User: Which surface of the bacterial 3-hydroxyacyl-[acyl-carrier-protein] dehydratase FabZ does this 83-residue minibinder cover?

Target: MANSLNSIEICEIMDLLPHRYPFLLVDRVTDYEVEKSISAYKNITINEPCFTGHFPGQPIFPGVLILEALAQAAGVLGFKSMGASDKLYLFAGVDKARFKRPVVPGDRLQLDVEIIKERRGIWKFSGIASVDGDEVCVAEFMCAMRDM

Starting binder: SQEEENRALARYFRGELRELLAEIDRARRAGRTVAELADDAEVAVAFASLVWEPSGDERYARLGHRLNRRYGVPLRDAPELRR

The predicted pose of the binder on its target:
């Protein structure tokens, strides 16, 4: 009940992030706490354009796109925390990335991100991606984010 | 154009990096320890990586390695991922 009050639907996500199809990888934010954390998801469907090449006859969602999805969820959280309206967002690095199992069509990719620290517009995050409660990817990563 | 945008971003991050390194140098001369400066050094590594990626200027990658050695902060992996 109370957690649904902090949800963000796709049109607002598109206002917060510059990414568009086929590189917008967050469908809905289910909850967030300003300056702390965000929970979001992407539905992985057979219609993802990456599956034409990754891999023919065996669709597996690329690990680098899981990292990108985590970074986009982090971007929503960072811009919500800044109150920003005209936004610069750049991925600055990945640390401690581990991929634990494949993600396939039919999976709902849960994205959970926490802010570790921020300084001078550089934000560090801890991210966990999960399917059906099982971790599929964990990483720490840094992004440059600022209001333009 | 994309090339003009990349040059502008590199200039911006170079400016941020230069200012932060000057702050770190001043704090060191004022007696701040390696441990006290580690967070600033990690941010400097991030700026150095952002300058290197669009510019290809390896001096900034080498700066990242020096900051890692001096302050113990992680090196940034530089994947081919673009934003």

Reply: It lies mainly across strands, where the target's nonpolar Leu88, Leu90, Ala92, Ile122 and Met142 adjoin its basic Lys117, Arg119, Arg120 and Lys124. All structures and binding changes here come from a model's assessment of each predicted interface, not from measurement. Each mutant is compared with the parent sequence, meaning the best binder so far.

User: What does mutating leucine 9 to serine do in the binder's first helix?

Reply: Leu9 rests against target Leu88. The mutation is expected to leave affinity about the same. Ser9 hydrogen-bonds to target Arg146, which may offset the lost nonpolar contact.

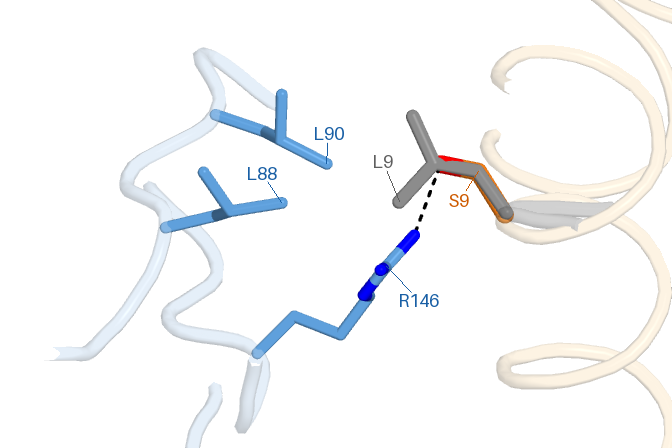
Leucine 9 to serine, with the old side chain gray, the new one orange, and target Leu88, Leu90 and Arg146 blue. Dashes in these pictures mark polar contacts in a single prediction; the text goes by what most predictions agree on, which may be fewer bonds.

User: And valine 43 to phenylalanine, in the second helix?

Reply: Val43 sits against target Ile122. Little change in affinity is expected. The ring also reaches target Lys117, Arg119 and Met142, but binder Glu42 loses its salt bridge to Lys117, so gains and losses may cancel.

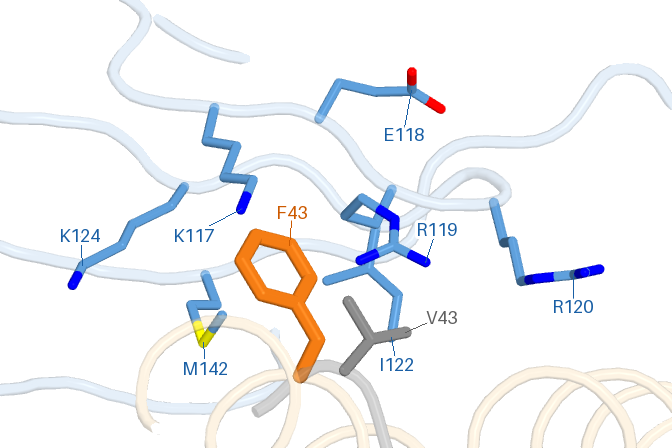
Valine 43 to phenylalanine, among target Lys117, Arg119, Ile122 and Met142.

User: What about combining phenylalanine 13 to isoleucine, serine 49 to tyrosine, aspartate 77 to tyrosine and arginine 83 to asparagine?

Reply: Phe13, in the first helix, contacts target Leu90 and Ala144. Ser49, in the second, grazes target Ala92. Of the loop residues, Asp77 skims target Gly93 and Arg83 has no lasting partner. Predicted affinity holds steady. Ile13, Tyr49 and Tyr77 only brush the target and Asn83 stays free, suggesting that the added rings bury little surface.

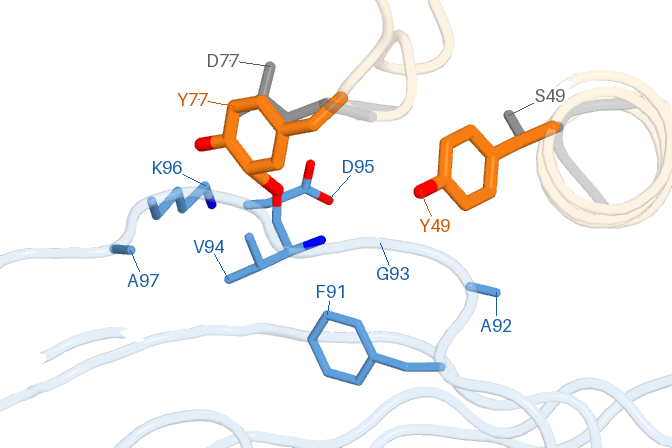
Aspartate 77 to tyrosine and serine 49 to tyrosine, near target Ala92, Gly93 and Val94.

User: How does valine 43 to threonine fare?

Reply: This puts a hydroxyl into the contact with target Ile122, and is expected to preserve affinity. Thr43 keeps that contact and adds target Arg119, probably fitting because it shares valine's branched shape.

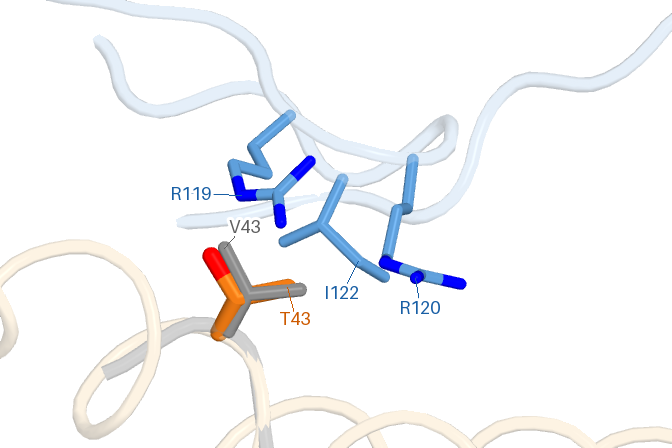
Valine 43 to threonine, beside target Arg119, Arg120 and Ile122.

User: And arginine 76 to glutamate, in the binder's loop?

Reply: Arg76 lies over target Ala92 and Gly93, hydrogen-bonding to the Ala92 backbone. The charge reversal has no appreciable effect on predicted affinity. Glu76 settles against target Gly93 and Val94, so the original hydrogen bond seems dispensable.

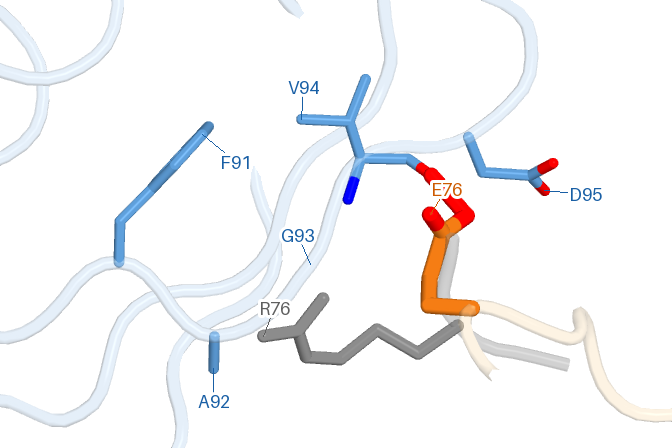
Arginine 76 to glutamate, alongside target Ala92, Gly93 and Val94.

User: What happens with leucine 9 to phenylalanine, aspartate 40 to tyrosine, glutamate 42 to glycine and leucine 75 to serine?

Reply: Leu9 contacts target Leu88, and loop residue Leu75 grazes target Asp95. In the second helix, Asp40 pairs with target Arg119, while Glu42 bridges target Lys117 and Lys124 and leans on Met142. This mutant is expected to reduce affinity sharply. No reliable bound arrangement emerges. Removing two acids from a basic patch is a plausible cause, and glycine may loosen the helix, but the effects cannot be separated.

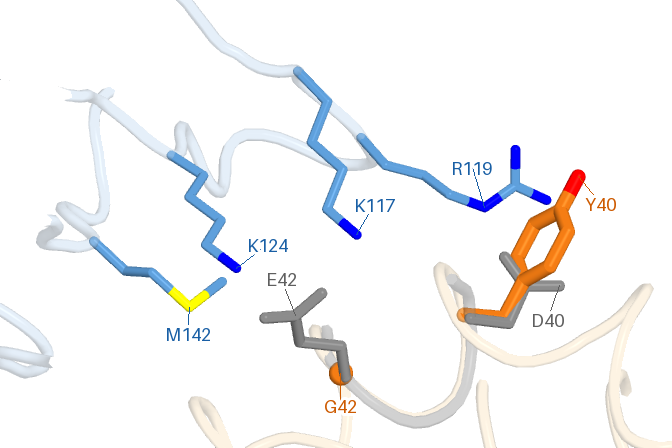
Glutamate 42 to glycine and aspartate 40 to tyrosine, overlaid on the parent's pose near target Lys117, Arg119 and Lys124.

User: And glutamate 16 to glutamine, aspartate 40 to glutamate, glutamate 42 to arginine and serine 49 to methionine?

Reply: The three acids pair with the target's Arg120, Arg119 and two lysines respectively, and Ser49 skims target Ala92. A large reduction in affinity is expected. The model cannot place this binder with confidence. Arg42 might repel the lysines, although the other mutations could contribute.

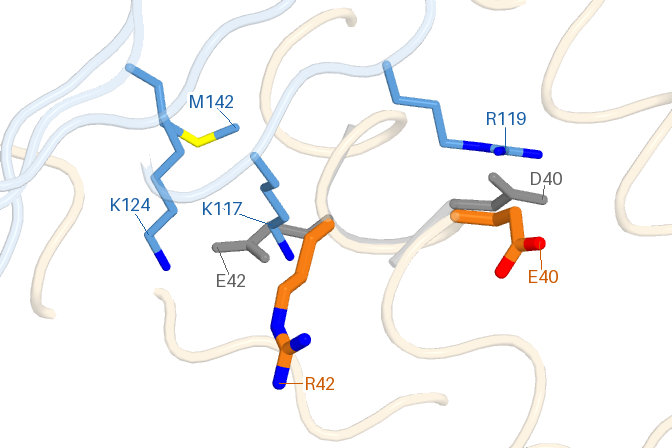
Glutamate 42 to arginine and aspartate 40 to glutamate, overlaid on the parent's pose near target Lys117, Arg119 and Lys124.

User: What does glutamate 53 to tyrosine do?

Reply: Glu53, in the second helix, makes no consistent target contact. Affinity is expected to stay level. Tyr53 finds no partner either, which probably explains the indifference.

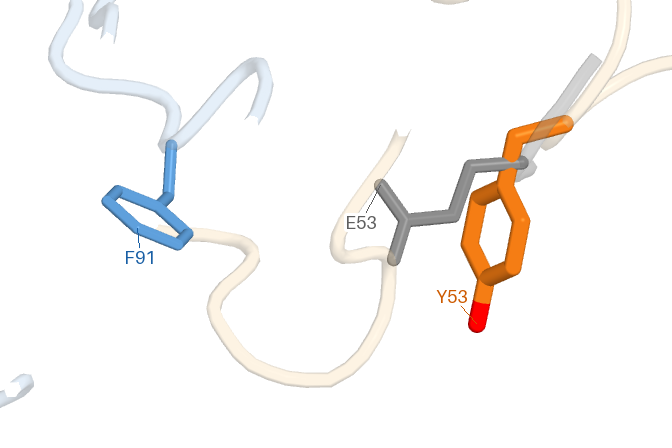
Glutamate 53 to tyrosine, with target Phe91.

User: How about glutamate 23 to aspartate, aspartate 39 to glutamate, glutamate 42 to lysine and glutamate 53 to histidine?

Reply: Glu23, in the first helix, pairs with target Arg120, and Asp39, in the second, with target Lys117. Glu42 bridges both target lysines, while Glu53 is free. Together these mutations are expected to reduce affinity greatly. The complex is too uncertain for contacts to be read. Glu42 is again replaced, which suggests that its charge matters without isolating it.

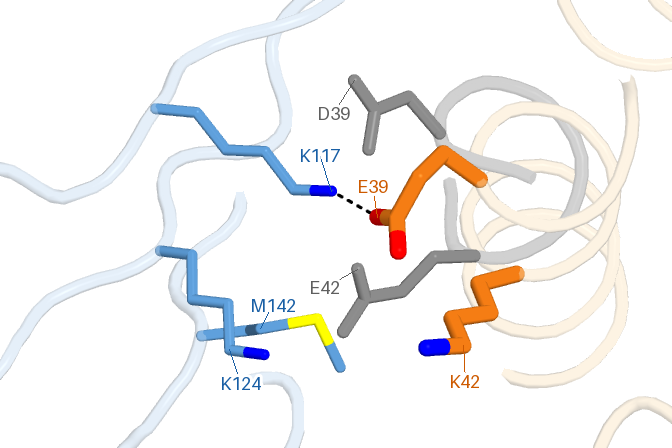
Glutamate 42 to lysine and aspartate 39 to glutamate, with target Lys117, Lys124 and Met142.

User: And aspartate 77 to glutamate?

Reply: Asp77 just reaches target Gly93. The prediction is for essentially unchanged affinity. Glu77 has no stable contact, so the longer acid apparently offers nothing new.

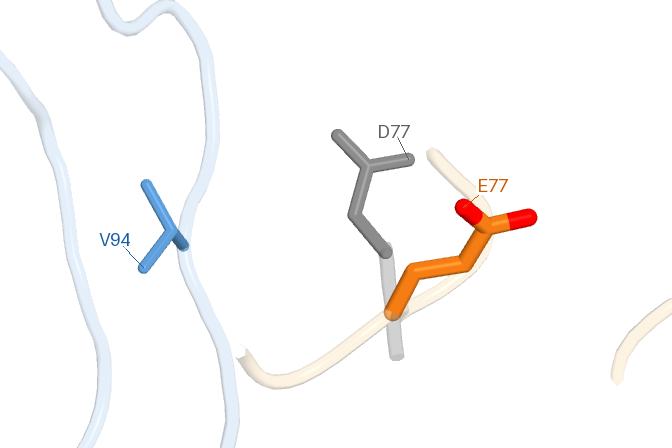
Aspartate 77 to glutamate, with target Val94.

User: What about leucine 75 to tyrosine?

Reply: Leu75 lightly touches target Asp95. The mutant is expected to bind much like the parent sequence. Tyr75 does not engage the target, and there is probably little contact to lose.

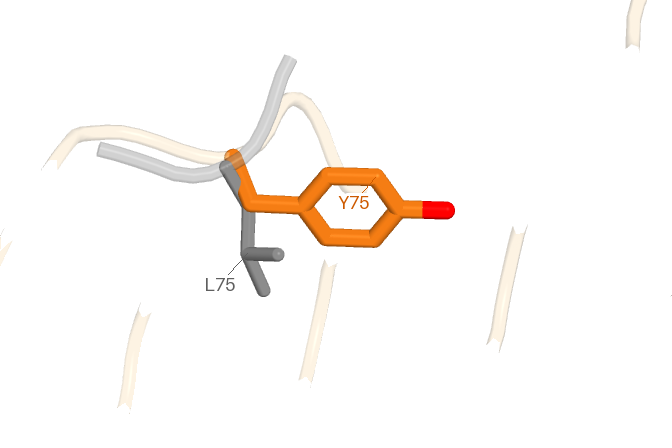
Leucine 75 to tyrosine, with no target residue near enough to draw.

User: And phenylalanine 47 to isoleucine, in the second helix?

Reply: Phe47 presses against target Arg120 and Ile122. Modelled affinity hardly moves. Ile47 retains only Ile122, implying that the aromatic ring is optional.

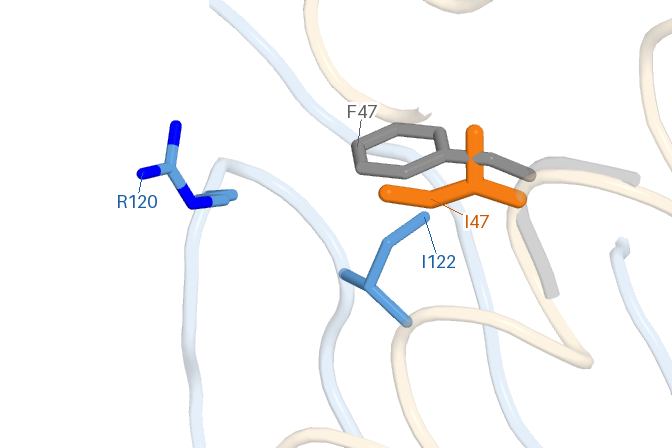
Phenylalanine 47 to isoleucine, beside target Arg120 and Ile122.

User: What does proline 54 to histidine do?

Reply: Pro54, in the second helix, has no regular target partner. This mutation is expected to enhance affinity, and it joins the parent sequence. His54 only brushes target Leu90, while binder Arg76 gains contacts with target Asp95 and Met142. Proline lacks the backbone hydrogen-bond donor that helices use, so replacing it may let the binder settle differently.

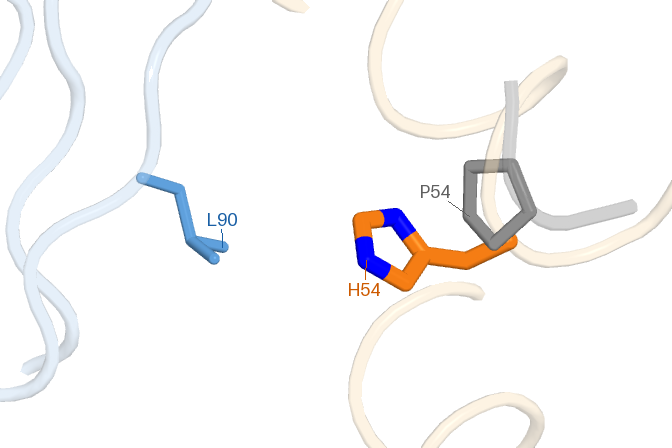
Proline 54 to histidine, near target Leu90.

User: How about aspartate 77 to leucine?

Reply: In this parent sequence, Asp77 has no persistent target contact. The mutation is expected to enhance affinity greatly and is carried forward. Leu77 merely grazes target Ala92 and Gly93, but binder Ser49 now hydrogen-bonds to the Ala92 backbone, and binder His54 and Leu75 rest on target Leu90 and Gly93 respectively. The benefit may come from better seating of the loop. Charge removal alone is a doubtful explanation, since the earlier mutant containing Tyr77 shows no predicted gain.

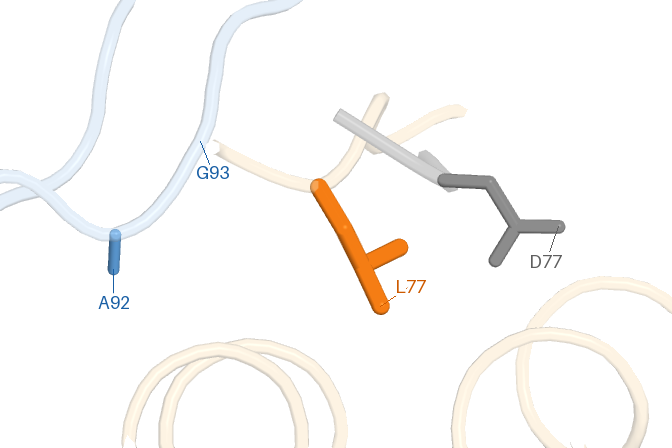
Aspartate 77 to leucine, near target Ala92 and Gly93.

User: And serine 49 to aspartate?

Reply: Ser49 holds that hydrogen bond to the backbone of target Ala92. Aspartate is expected to reduce affinity substantially. Asp49 makes no lasting contact, and binder His54, Pro74 and Leu75 lose packing too. A carboxylate cannot donate serine's hydrogen bond and is costly to bury. Tyrosine is tolerated in an earlier combination, whose parent lacks this bond, so the penalty may reflect the charge or the new fit.

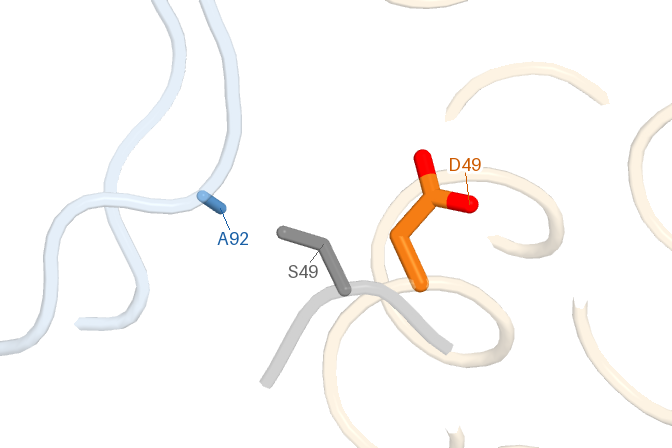
Serine 49 to aspartate, with target Ala92.

User: What about leucine 9 to lysine, leucine 20 to aspartate, glutamate 42 to methionine and arginine 76 to lysine?

Reply: In the first helix, Leu9 covers target Leu88 and Leu90, and Leu20 meets target Arg120. Glu42 bridges the target lysines, and Arg76 bonds backbone to backbone with target Val94. A steep reduction in affinity is expected. Lys76 keeps the backbone bond and Asp20 gains a salt bridge to target Arg120, but Lys9 scarcely reaches the leucines. Met42 lies against target Lys124 and Met142 with no charge to pair. Lost salt bridges and weaker nonpolar packing could both contribute.

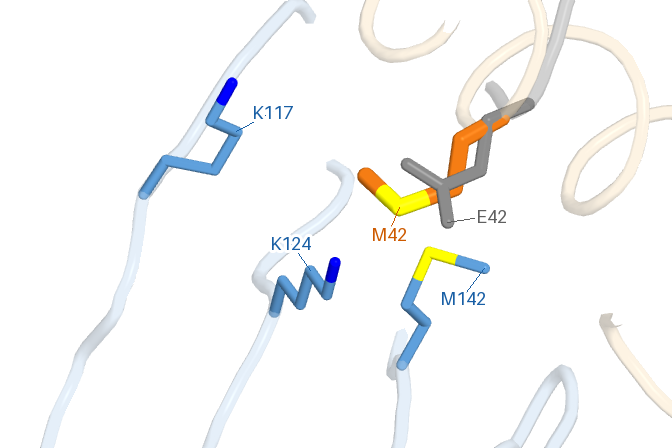
Glutamate 42 to methionine, among target Lys117, Lys124 and Met142.

User: And aspartate 39 to proline, phenylalanine 47 to arginine, proline 74 to serine and leucine 81 to valine?

Reply: Asp39 pairs with target Lys117, Phe47 touches target Ile122, and loop residue Pro74 meets target Asp95. Leu81, in the fourth helix, covers target Phe91 and Val94. The combination is expected to enhance affinity, and all four mutations are kept. Pro39 rests on target Arg119, Arg47 hydrogen-bonds to the target's Arg120 backbone, Ser74 hydrogen-bonds to target Asp95, and Val81 keeps leucine's partners. The new hydrogen bonds may help, but no single mutation can take the credit.

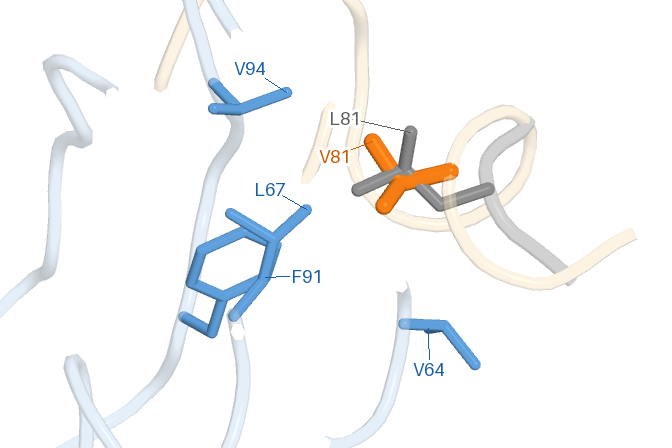
Leucine 81 to valine, among target Val64, Leu67, Phe91 and Val94.

User: Which design comes out best overall?

Reply: The one carrying Pro39, Arg47, His54, Ser74, Leu77 and Val81. Its interface is confidently modelled, and its predicted affinity is far above that of the start.

Final binder: SQEEENRALARYFRGELRELLAEIDRARRAGRTVAELAPDAEVAVARASLVWEHSGDERYARLGHRLNRRYGVSLRLAPEVRR

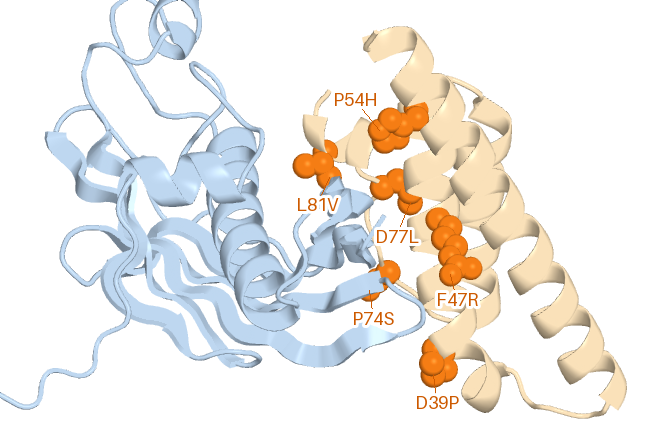
The whole final complex, with the target pale blue, the binder pale orange and side chains that differ from the start as orange spheres.

User: What does this target want from a binder?

Reply: The predictions favor acids facing its basic patch, particularly binder Glu42 between target Lys117 and Lys124. Every mutant replacing Glu42 has far lower predicted affinity, though each carries other mutations. Binder Glu23 and Asp40 pair with the nearby arginines, while Leu9, Phe13, Val43, Ala46 and Leu50 cover the nonpolar strand surface. Some of these are flexible choices: position 9 accepts serine, and position 43 accepts threonine or phenylalanine.

Along target Phe91 to Asp95, the predictions favor a close fit with hydrogen bonds to the backbone, supported by the binder's small hydroxyl at 49, histidine rather than proline at 54, and leucine rather than an acid at 77. Binder Pro39, Arg47, Ser74 and Val81 are supported only as a group. Tyrosine at 53 or 75 brings no predicted benefit, and the changes to avoid are aspartate at 49 and, most likely, loss of the negative charge at 42.